# Reshaping a nanobody against a bacterial four helix bundle protein

The target is a bacterial four helix bundle protein: MSNNIIRDKSYKFALRIVKMYKYIVEEKKEYVLAKQLLRSGTSIGANVEEACAGQSKKDFISKLSIAQKESFETKYWLRLLKDSGIVEQRFVDSMLEDCEELIKIITKILVTTKANVK

The starting binder is a nanobody, numbered sequentially along its chain: QVQLVESGGALVQPGGSLRLSCAASGFTVRDYDMRWYRQAPGKEREWVATIFENSDVTAYEDSVKGRFTISRDDARNTVYLQMNSLKPEDTAVYYCAKEDGDYGFPGRYQSWGQGTQVTVSS

In silico complex, binder last:
């Protein structure tokens, strides 16, 4: 089921975001951008869970749309950390890969769900 | 013992098509996220496509979207990458990867195949 996949993948991504946050704080001593990344990156899964707990398709679409916005914001912070040279390109690219996978799944679910709303 | 064997790489002209195969043994491909990566000379390995566990959900890197299709054949325990409208910048060694389920940083724990060479040139 696509909803089971997005719940699982977004939680696993959040775990990786937490590890990346710790790395940036401890090894790079960058606190401000790390906090922005942590908030947006973990919010994806939080909003996916809220969407799945909702009582209507309208509520599901609303919450999953928020998760989508958070995933684009997370992509922005990851790109900034890479292009600023704060985090090694290879490490950021691994996280961007995960983030892009989430964006594609969320977008596909939203398109399909909106097409089925009557 | 987990094993991934890629095949199907060849020399093709621009605009051509190829289908890569990743034959797996030691595990059931449907139970895991399966990915294709590629590595061009002098560059880092880059993600190309994913087919997610227990589903037909897929994701693609932007430069291959619409040209490449990842698929899975459960009966053959094999993952495919259909590559159409090939360009010189698609020249690379292509690797199949199985997700091993640990969600580490900086990298994923994945099992890799040996790779298959795709060359797109006139």
């Amino acid at each position: 089921m696509s909803n089971n996949i997005i719940r699982d993948k977004s939680y696993k991504f959040a775990l990786r975001i937490v590890k990346m946050y710790k790395y940036i704080v401890e090894e790079k001593k960058e606190y401000v951008l790390a906090k922005q990344l942590l908030r947006s990156g973990t919010s994806i899964g939080a909003n996916v869970e809220e969407a799945c707990a909702g009582q209507s398709k309208k509520d599901f679409i609303s919450k999953l749309s928020i998760a989508q916005k958070e995933s684009f914001e997370t992509k922005y912070w990851l790109r900034l950390l890479k292009d600023s040279g704060i985090v090694e390109q290879r490490f950021v690219d691994s996280m961007l890969e995960d983030c892009e996978e989430l964006i594609k799944i969320i977008t596909k679910i939203l398109v399909t769900t909106k097409a089925n709303v009557k | 013992q987990v094993q991934l064997v890629e095949s199907g790489g060849a020399l093709v002209q621009p605009g051509g098509s190829l289908r890569l195969s990743c034959a797996a043994s030691g595990f059931t491909v449907r139970d895991y996220d399966m990915r294709w990566y590629r590595q061009a000379p002098g560059k880092e390995r880059e993600w190309v496509a994913t087919i997610f566990e227990n589903s037909d959900v897929t994701a693609y890197e932007d430069s291959v979207k619409g040209r490449f299709t990842i698929s899975r054949d459960d009966a053959r325990n094999t993952v495919y990458l259909q590559m159409n409208s090939l360009k010189p910048e698609d020249t690379a060694v292509y690797y199949c990867a199985k997700e091993d389920g640990d969600y580490g940083f900086p990298g994923r724990y994945q099992s890799w195949g040996q790779g298959t060479q795709v060359t797109v040139s006139s």

Every structure and outcome here is computed, with no laboratory measurement behind it.

## CDR3 and the acidic residues of CDR1 and CDR2

Binder R108, in CDR3, forms salt bridges with target E97, D98 and E101, while lying near the positive target R16. What does R108->H do?

Prediction: The variant ranks far worse than the parent sequence, which is retained. The binder cannot be placed reliably on the target. Histidine is shorter and mostly uncharged, so it probably cannot engage the acidic cluster as arginine does.

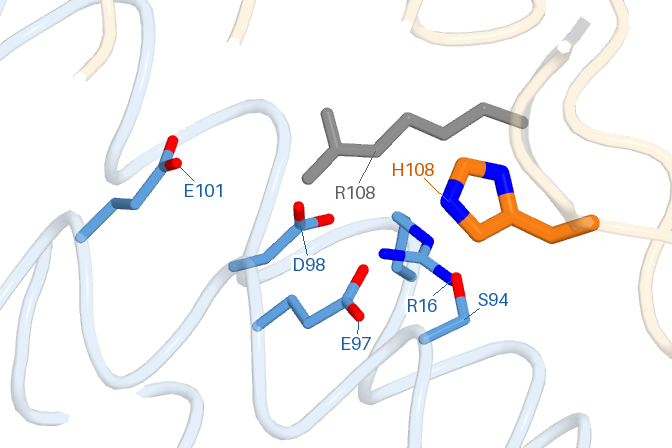
R108->H beside target R16, E97, D98 and E101, with the old side chain gray, the new one orange and target residues blue. Dashes in these pictures mark polar contacts in a single prediction; the text goes by what most predictions agree on, which may be fewer bonds.

Binder F105, also in CDR3, rests against target K19, M20, Y23, F91 and M95. How does F105->L compare?

Prediction: Computed binding goes down, so F105 stays. Leucine only grazes target K19 and F91, and contacts shift elsewhere, with binder Y103 losing its hold on target K12 and K19. The smaller side chain seems to cover this largely hydrophobic patch less well.

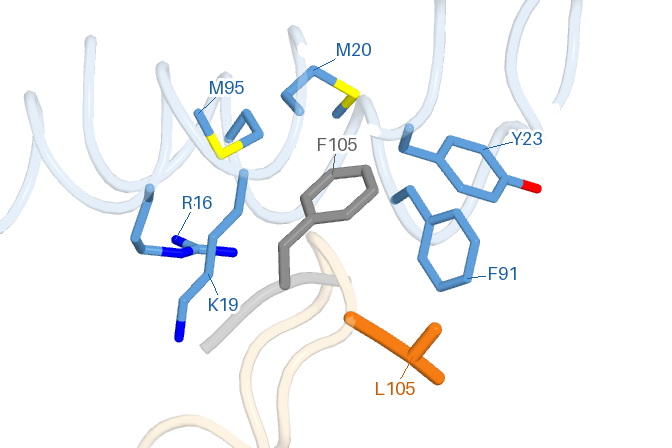
F105->L with target K19, M20, Y23, F91 and M95.

Binder D33, in CDR1, pairs with target K9, whereas binder E99, in CDR3, has no consistent target partner. What follows from D33->N together with E99->A?

Prediction: This is a much poorer predicted binder, with no dependable bound arrangement, and both replacements are dropped. Losing the salt bridge to target K9 is a plausible cause, though the two effects cannot be separated.

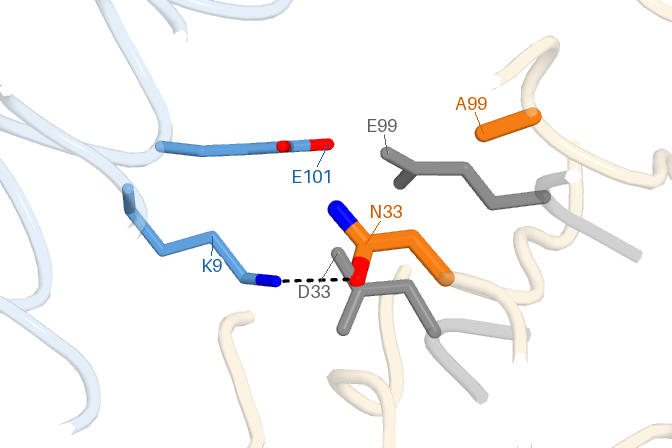
D33->N and E99->A with target K9 and E101.

In CDR2, binder E53 lies close to another negative residue, target D8. What is the effect of E53->G?

Prediction: The replacement is predicted to weaken binding greatly and is discarded. The geometry of the complex becomes uncertain, and the original contacts do not explain why. Glycine may make the loop too flexible.

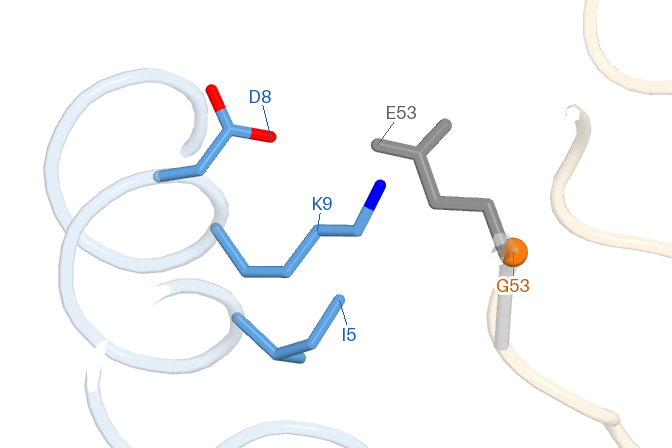
E53->G laid onto the parent's pose, with target I5, D8 and K9.

What if binder R108, the partner of target E97, D98 and E101, becomes hydrophobic through R108->I?

Prediction: The variant underperforms heavily in silico and finds no convincing position, so arginine remains. Both isoleucine and histidine give up its reach and dependable positive charge, which suggests that these properties matter here.

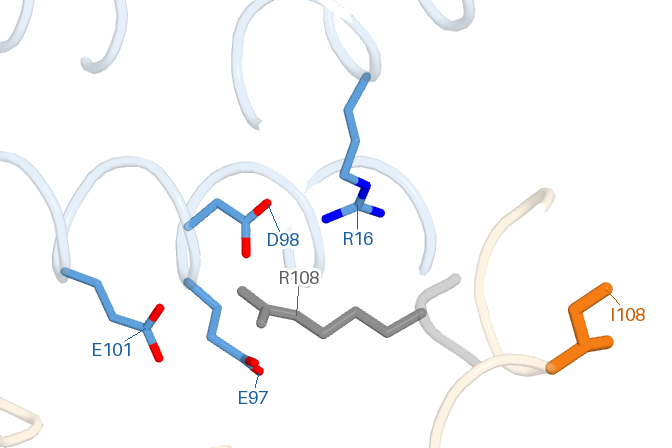
R108->I laid onto the parent's pose, with target R16, E97, D98 and E101.

## The middle of CDR3

How does F105->I fare, replacing the binder ring that covers target K19, M20, Y23, F91 and M95?

Prediction: Computed binding falls steeply, and the parent sequence stands. No trustworthy contacts can be assigned. Taken with leucine, this suggests that hydrophobicity alone is insufficient and that the patch suits a broad aromatic ring.

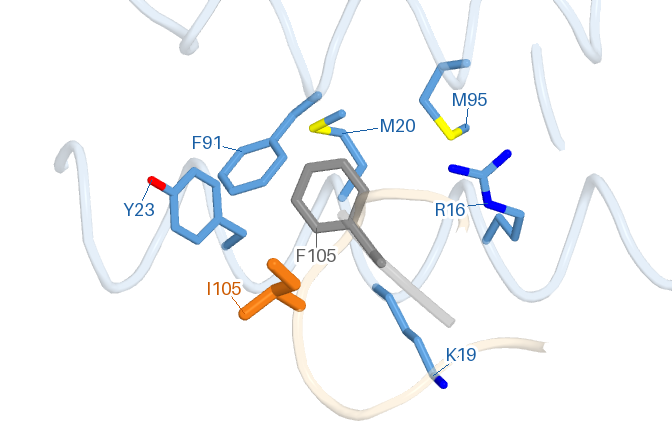
F105->I with target K19, M20, Y23, F91 and M95.

Binder Y103 leans on target K12 and makes a backbone hydrogen bond with target K19. What happens when Y103->F removes its hydroxyl?

Prediction: The ranking is essentially unchanged, and the parent sequence keeps tyrosine. Phenylalanine preserves both contacts, although binder R35 loses its salt bridge to target E97. The hydroxyl appears dispensable.

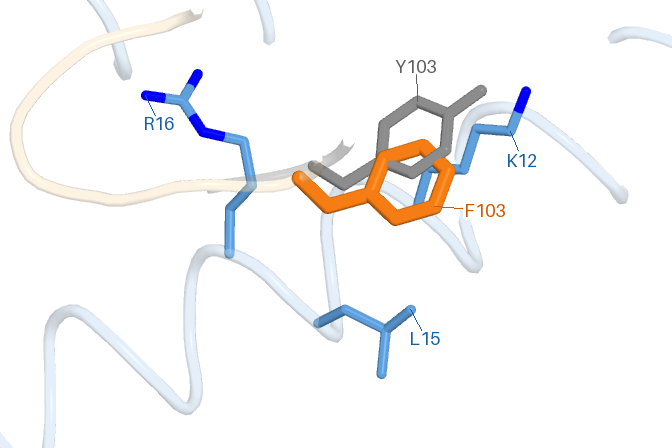
Y103->F with target K12, L15 and R16.

Binder G107 only brushes target R16 and S94. What does G107->D change?

Prediction: Computed binding holds about level, and the replacement is not adopted. Binder D107 and E44 both gain salt bridges to target R90, while binder D62 parts from target K104 and binder W47 from target E101. The gains and losses may cancel.

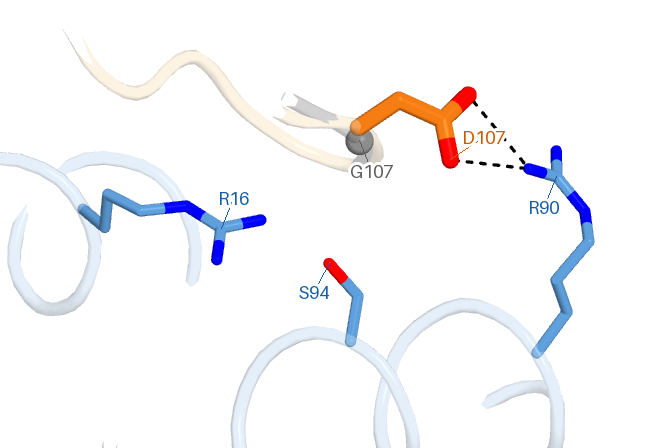
G107->D with target R16, R90 and S94.

## CDR2, with CDR3 positions 103 and 104

Binder T50, in CDR2, sits against target E101 and hydrogen bonds to it. How does T50->R rank?

Prediction: It ranks far worse, without a well-defined complex, and threonine stays. Although arginine complements glutamate in charge, it is probably too bulky for a spot where a short side chain already reaches the target.

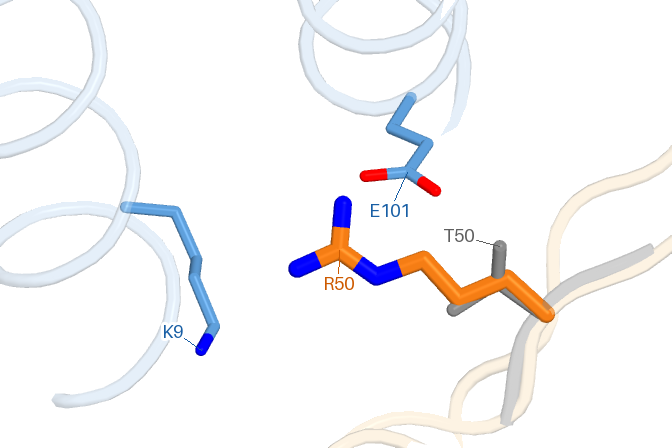
T50->R laid onto the parent's pose, with target K9 and E101.

Binder T50 hydrogen bonds to target E101, and the backbone of binder G104 to target R16. What comes of combining T50->I and G104->M?

Prediction: Together they are predicted to weaken binding severely, and neither is kept. How this variant would sit is unclear. Isoleucine lacks threonine's hydroxyl and methionine may hinder a turn that glycine allows, so either or both could be responsible.

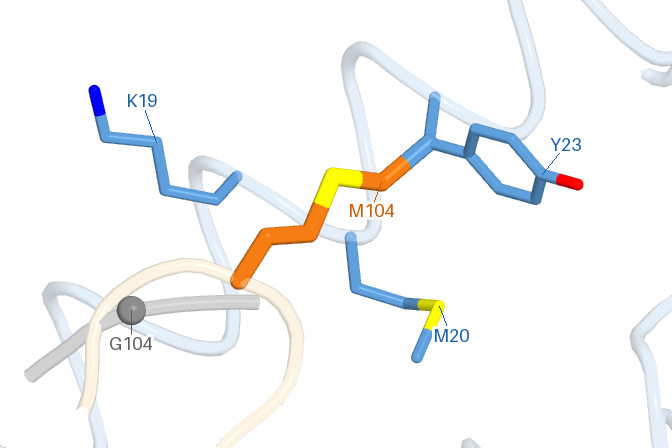
G104->M with target K19, M20 and Y23.

Binder F52, in CDR2, touches target K9, E101 and I105. What does the larger ring of F52->W do?

Prediction: The variant ranks better and becomes the parent sequence. Tryptophan still meets target K9 and I105, extends to I5, I6 and L102, and hydrogen bonds to E101. Among other shifts, binder E53 gains a salt bridge to target K9 and binder R35 loses one to target E97. The indole probably suits this site because it offers both a wide nonpolar face and a hydrogen bond donor.

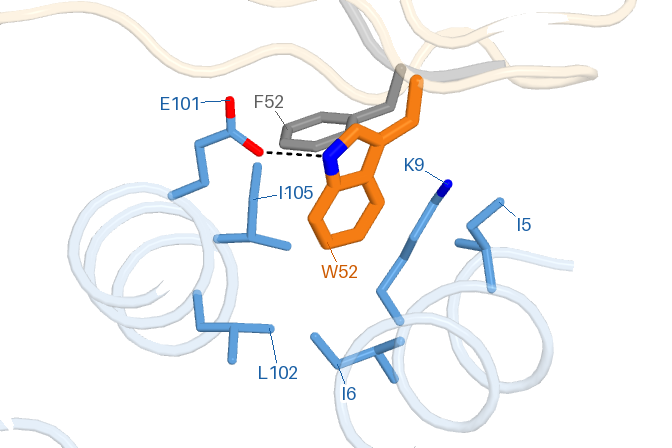
F52->W with target I5, I6, K9, E101, L102 and I105.

In this parent sequence, binder Y103 lies against target K12. How does a similar enlargement, Y103->W, turn out?

Prediction: Computed binding drops sharply, so tyrosine is retained. The tryptophan makes no lasting target contact, and binder G104 loses its backbone hydrogen bond to target R16. Since phenylalanine is tolerated here, the extra bulk may be displacing the loop.

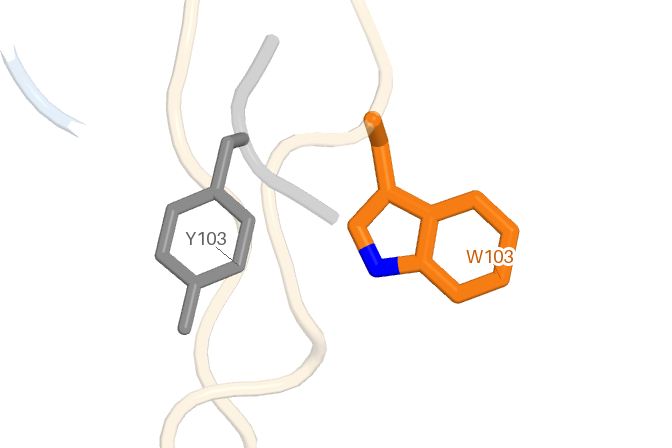
Y103->W, with the parent binder laid onto the variant's pose.

Binder S55, in CDR2, makes only glancing contact with target I5. What is the result of S55->D?

Prediction: The variant is a far poorer predicted binder and is set aside. Its placement is too uncertain to read contacts from. A carboxylate may be costly beside a nonpolar target residue, especially in a loop already carrying binder E53 and D56.

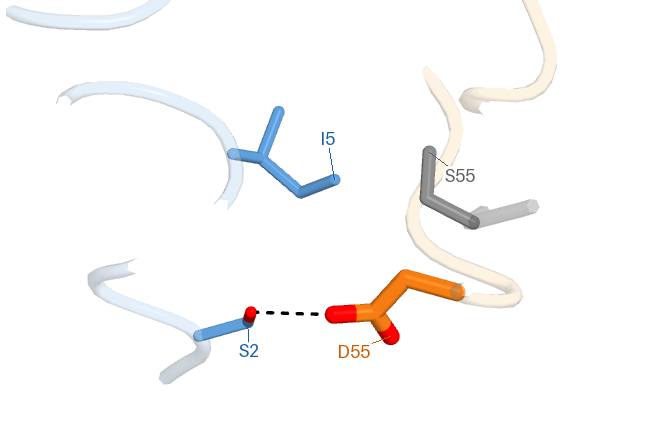
S55->D with target S2 and I5.

## CDR3 near target F91, and the CDR1 salt bridges

Binder G107 still just skims target R16 and S94. What happens with G107->P?

Prediction: The variant outperforms the parent sequence in silico, and P107 is carried forward alongside W52. Proline settles against target F91. It may help by adding nonpolar contact and stiffening the loop, neither of which the earlier aspartate would do as well.

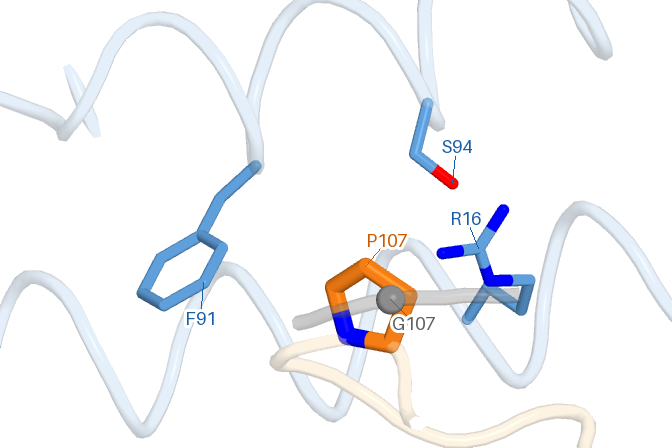
G107->P with target R16, F91 and S94.

Binder F105 continues to span target K19, M20, Y23, F91 and M95. How does F105->L behave in this new setting?

Prediction: It ranks worse, leaving the parent sequence as it is. Leucine now contacts target K19, M20 and Y23 but gives up F91 and M95. Incomplete coverage of the patch is again the likely cost.

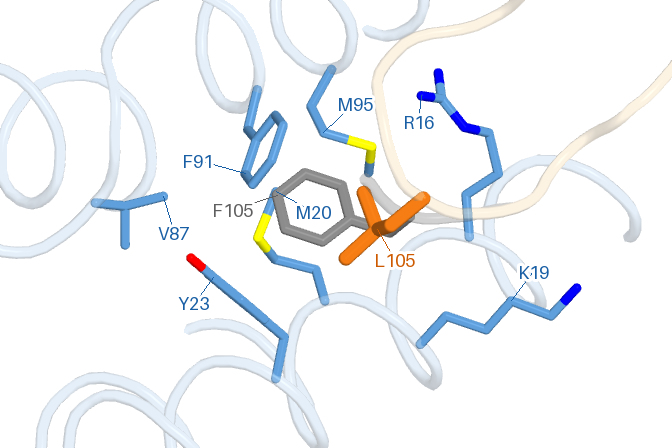
F105->L with target K19, M20, Y23, V87, F91 and M95.

Binder R35, in CDR1, forms a salt bridge with target E101. What does the charge reversal R35->E bring?

Prediction: Computed binding goes down by a wide margin, no reliable complex emerges, and arginine stays. A glutamate here would face target E101, with target D98 nearby, probably turning attraction into repulsion.

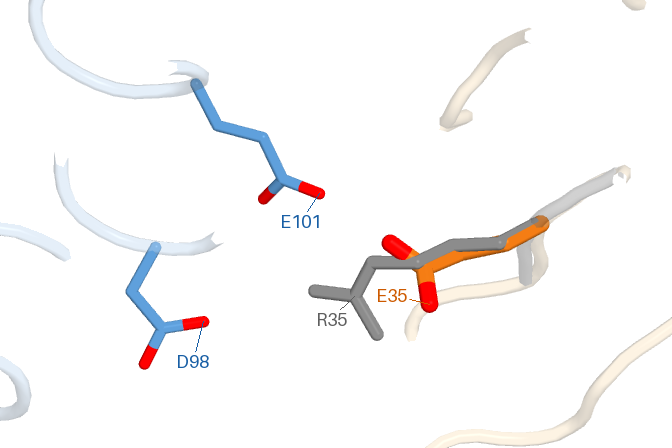
R35->E laid onto the parent's pose, with target D98 and E101.

Binder P106 rests on target F91. Where does P106->V leave the design?

Prediction: The variant underperforms in silico and is not kept. Valine still touches target F91 and adds a backbone hydrogen bond to target R16, while binder P107 reaches target R90. These contacts do not account for the decline.

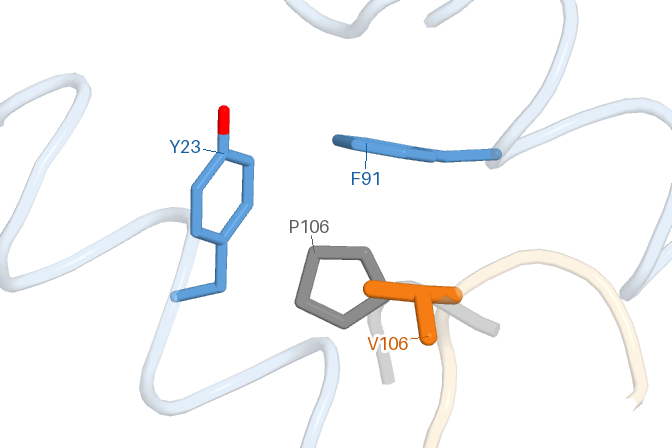
P106->V with target Y23 and F91.

With binder P106 on target F91 and binder Y109 lacking a regular target partner, what do P106->F and Y109->T do together?

Prediction: The pair is predicted to strengthen binding, and both enter the parent sequence. Binder F106 covers target K19, M20, Y23, F91 and M95, taking over the patch from binder F105, and binder E99 gains a salt bridge to target R16. Binder T109 has no stable target contact. The new ring may fit the patch better from this position, but neither replacement is tested alone, so the credit belongs to the pair.

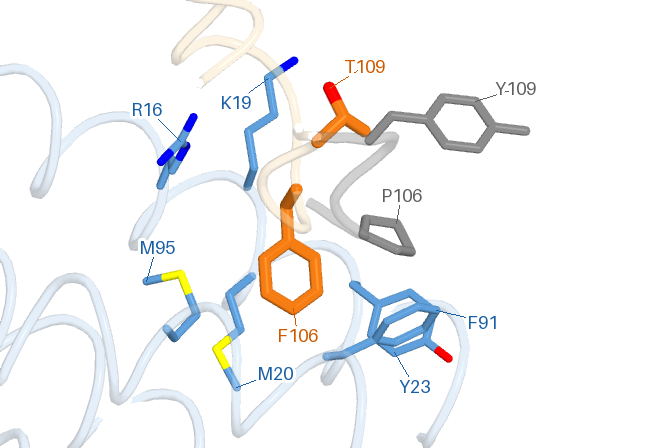
P106->F and Y109->T with target R16, K19, M20, Y23, F91 and M95.

Binder D33 maintains its salt bridge with target K9. How does D33->L affect the design?

Prediction: The variant ranks far worse, and aspartate is kept. Leucine finds no steady partner, and binder W52 loses its contacts with target I6 and L102 and trades its hydrogen bond to target E101 for simple packing. Binder V57 newly touches target I5. The salt bridge may both attract the target and help seat the tryptophan.

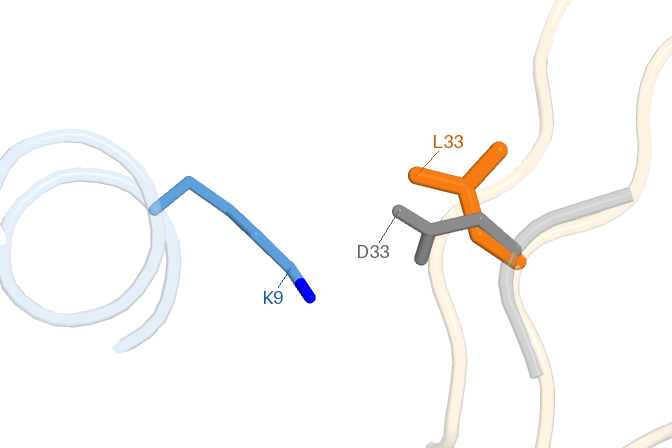
D33->L with target K9.

## The whole interface

The best design carries F52->W, P106->F, G107->P and Y109->T. It ranks far better than the starting nanobody, and its interface is predicted with confidence.

Its sequence is: QVQLVESGGALVQPGGSLRLSCAASGFTVRDYDMRWYRQAPGKEREWVATIWENSDVTAYEDSVKGRFTISRDDARNTVYLQMNSLKPEDTAVYYCAKEDGDYGFFPRTQSWGQGTQVTVSS

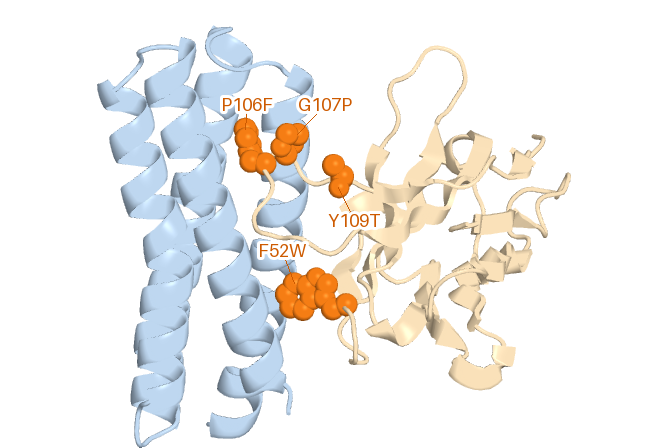
The final complex, with the target pale blue, the binder pale orange and side chains that differ from the start as orange spheres.

What does this target want from a binder?

The predictions favor aromatic side chains on two largely hydrophobic patches. Target I5, I6, L102 and I105 suit a tryptophan at binder position 52, which also hydrogen bonds to target E101. Target K19, M20, Y23, F91 and M95 suit a phenylalanine from CDR3, supplied by position 106 in the best design, with proline at 107 beside it. When position 105 covers that patch, leucine and isoleucine are poorer substitutes.

They also favor matched charges: binder D33 opposite target K9, binder R35 opposite target E101, and binder R108 opposite target E97 and D98. Elsewhere on the binder, they support keeping small polar residues at 50 and 55, glutamate at 53, and tyrosine or phenylalanine at 103.

The modelled results argue against removing or reversing those charges, placing arginine at binder position 50 or tryptophan at 103, and putting aspartate at 55 beside target I5. An added salt bridge or hydrogen bond is not enough by itself to raise computed binding, as G107->D and P106->V show. The favored variants extend or rearrange nonpolar contact while keeping binder D33, R35 and R108 paired with opposite charges.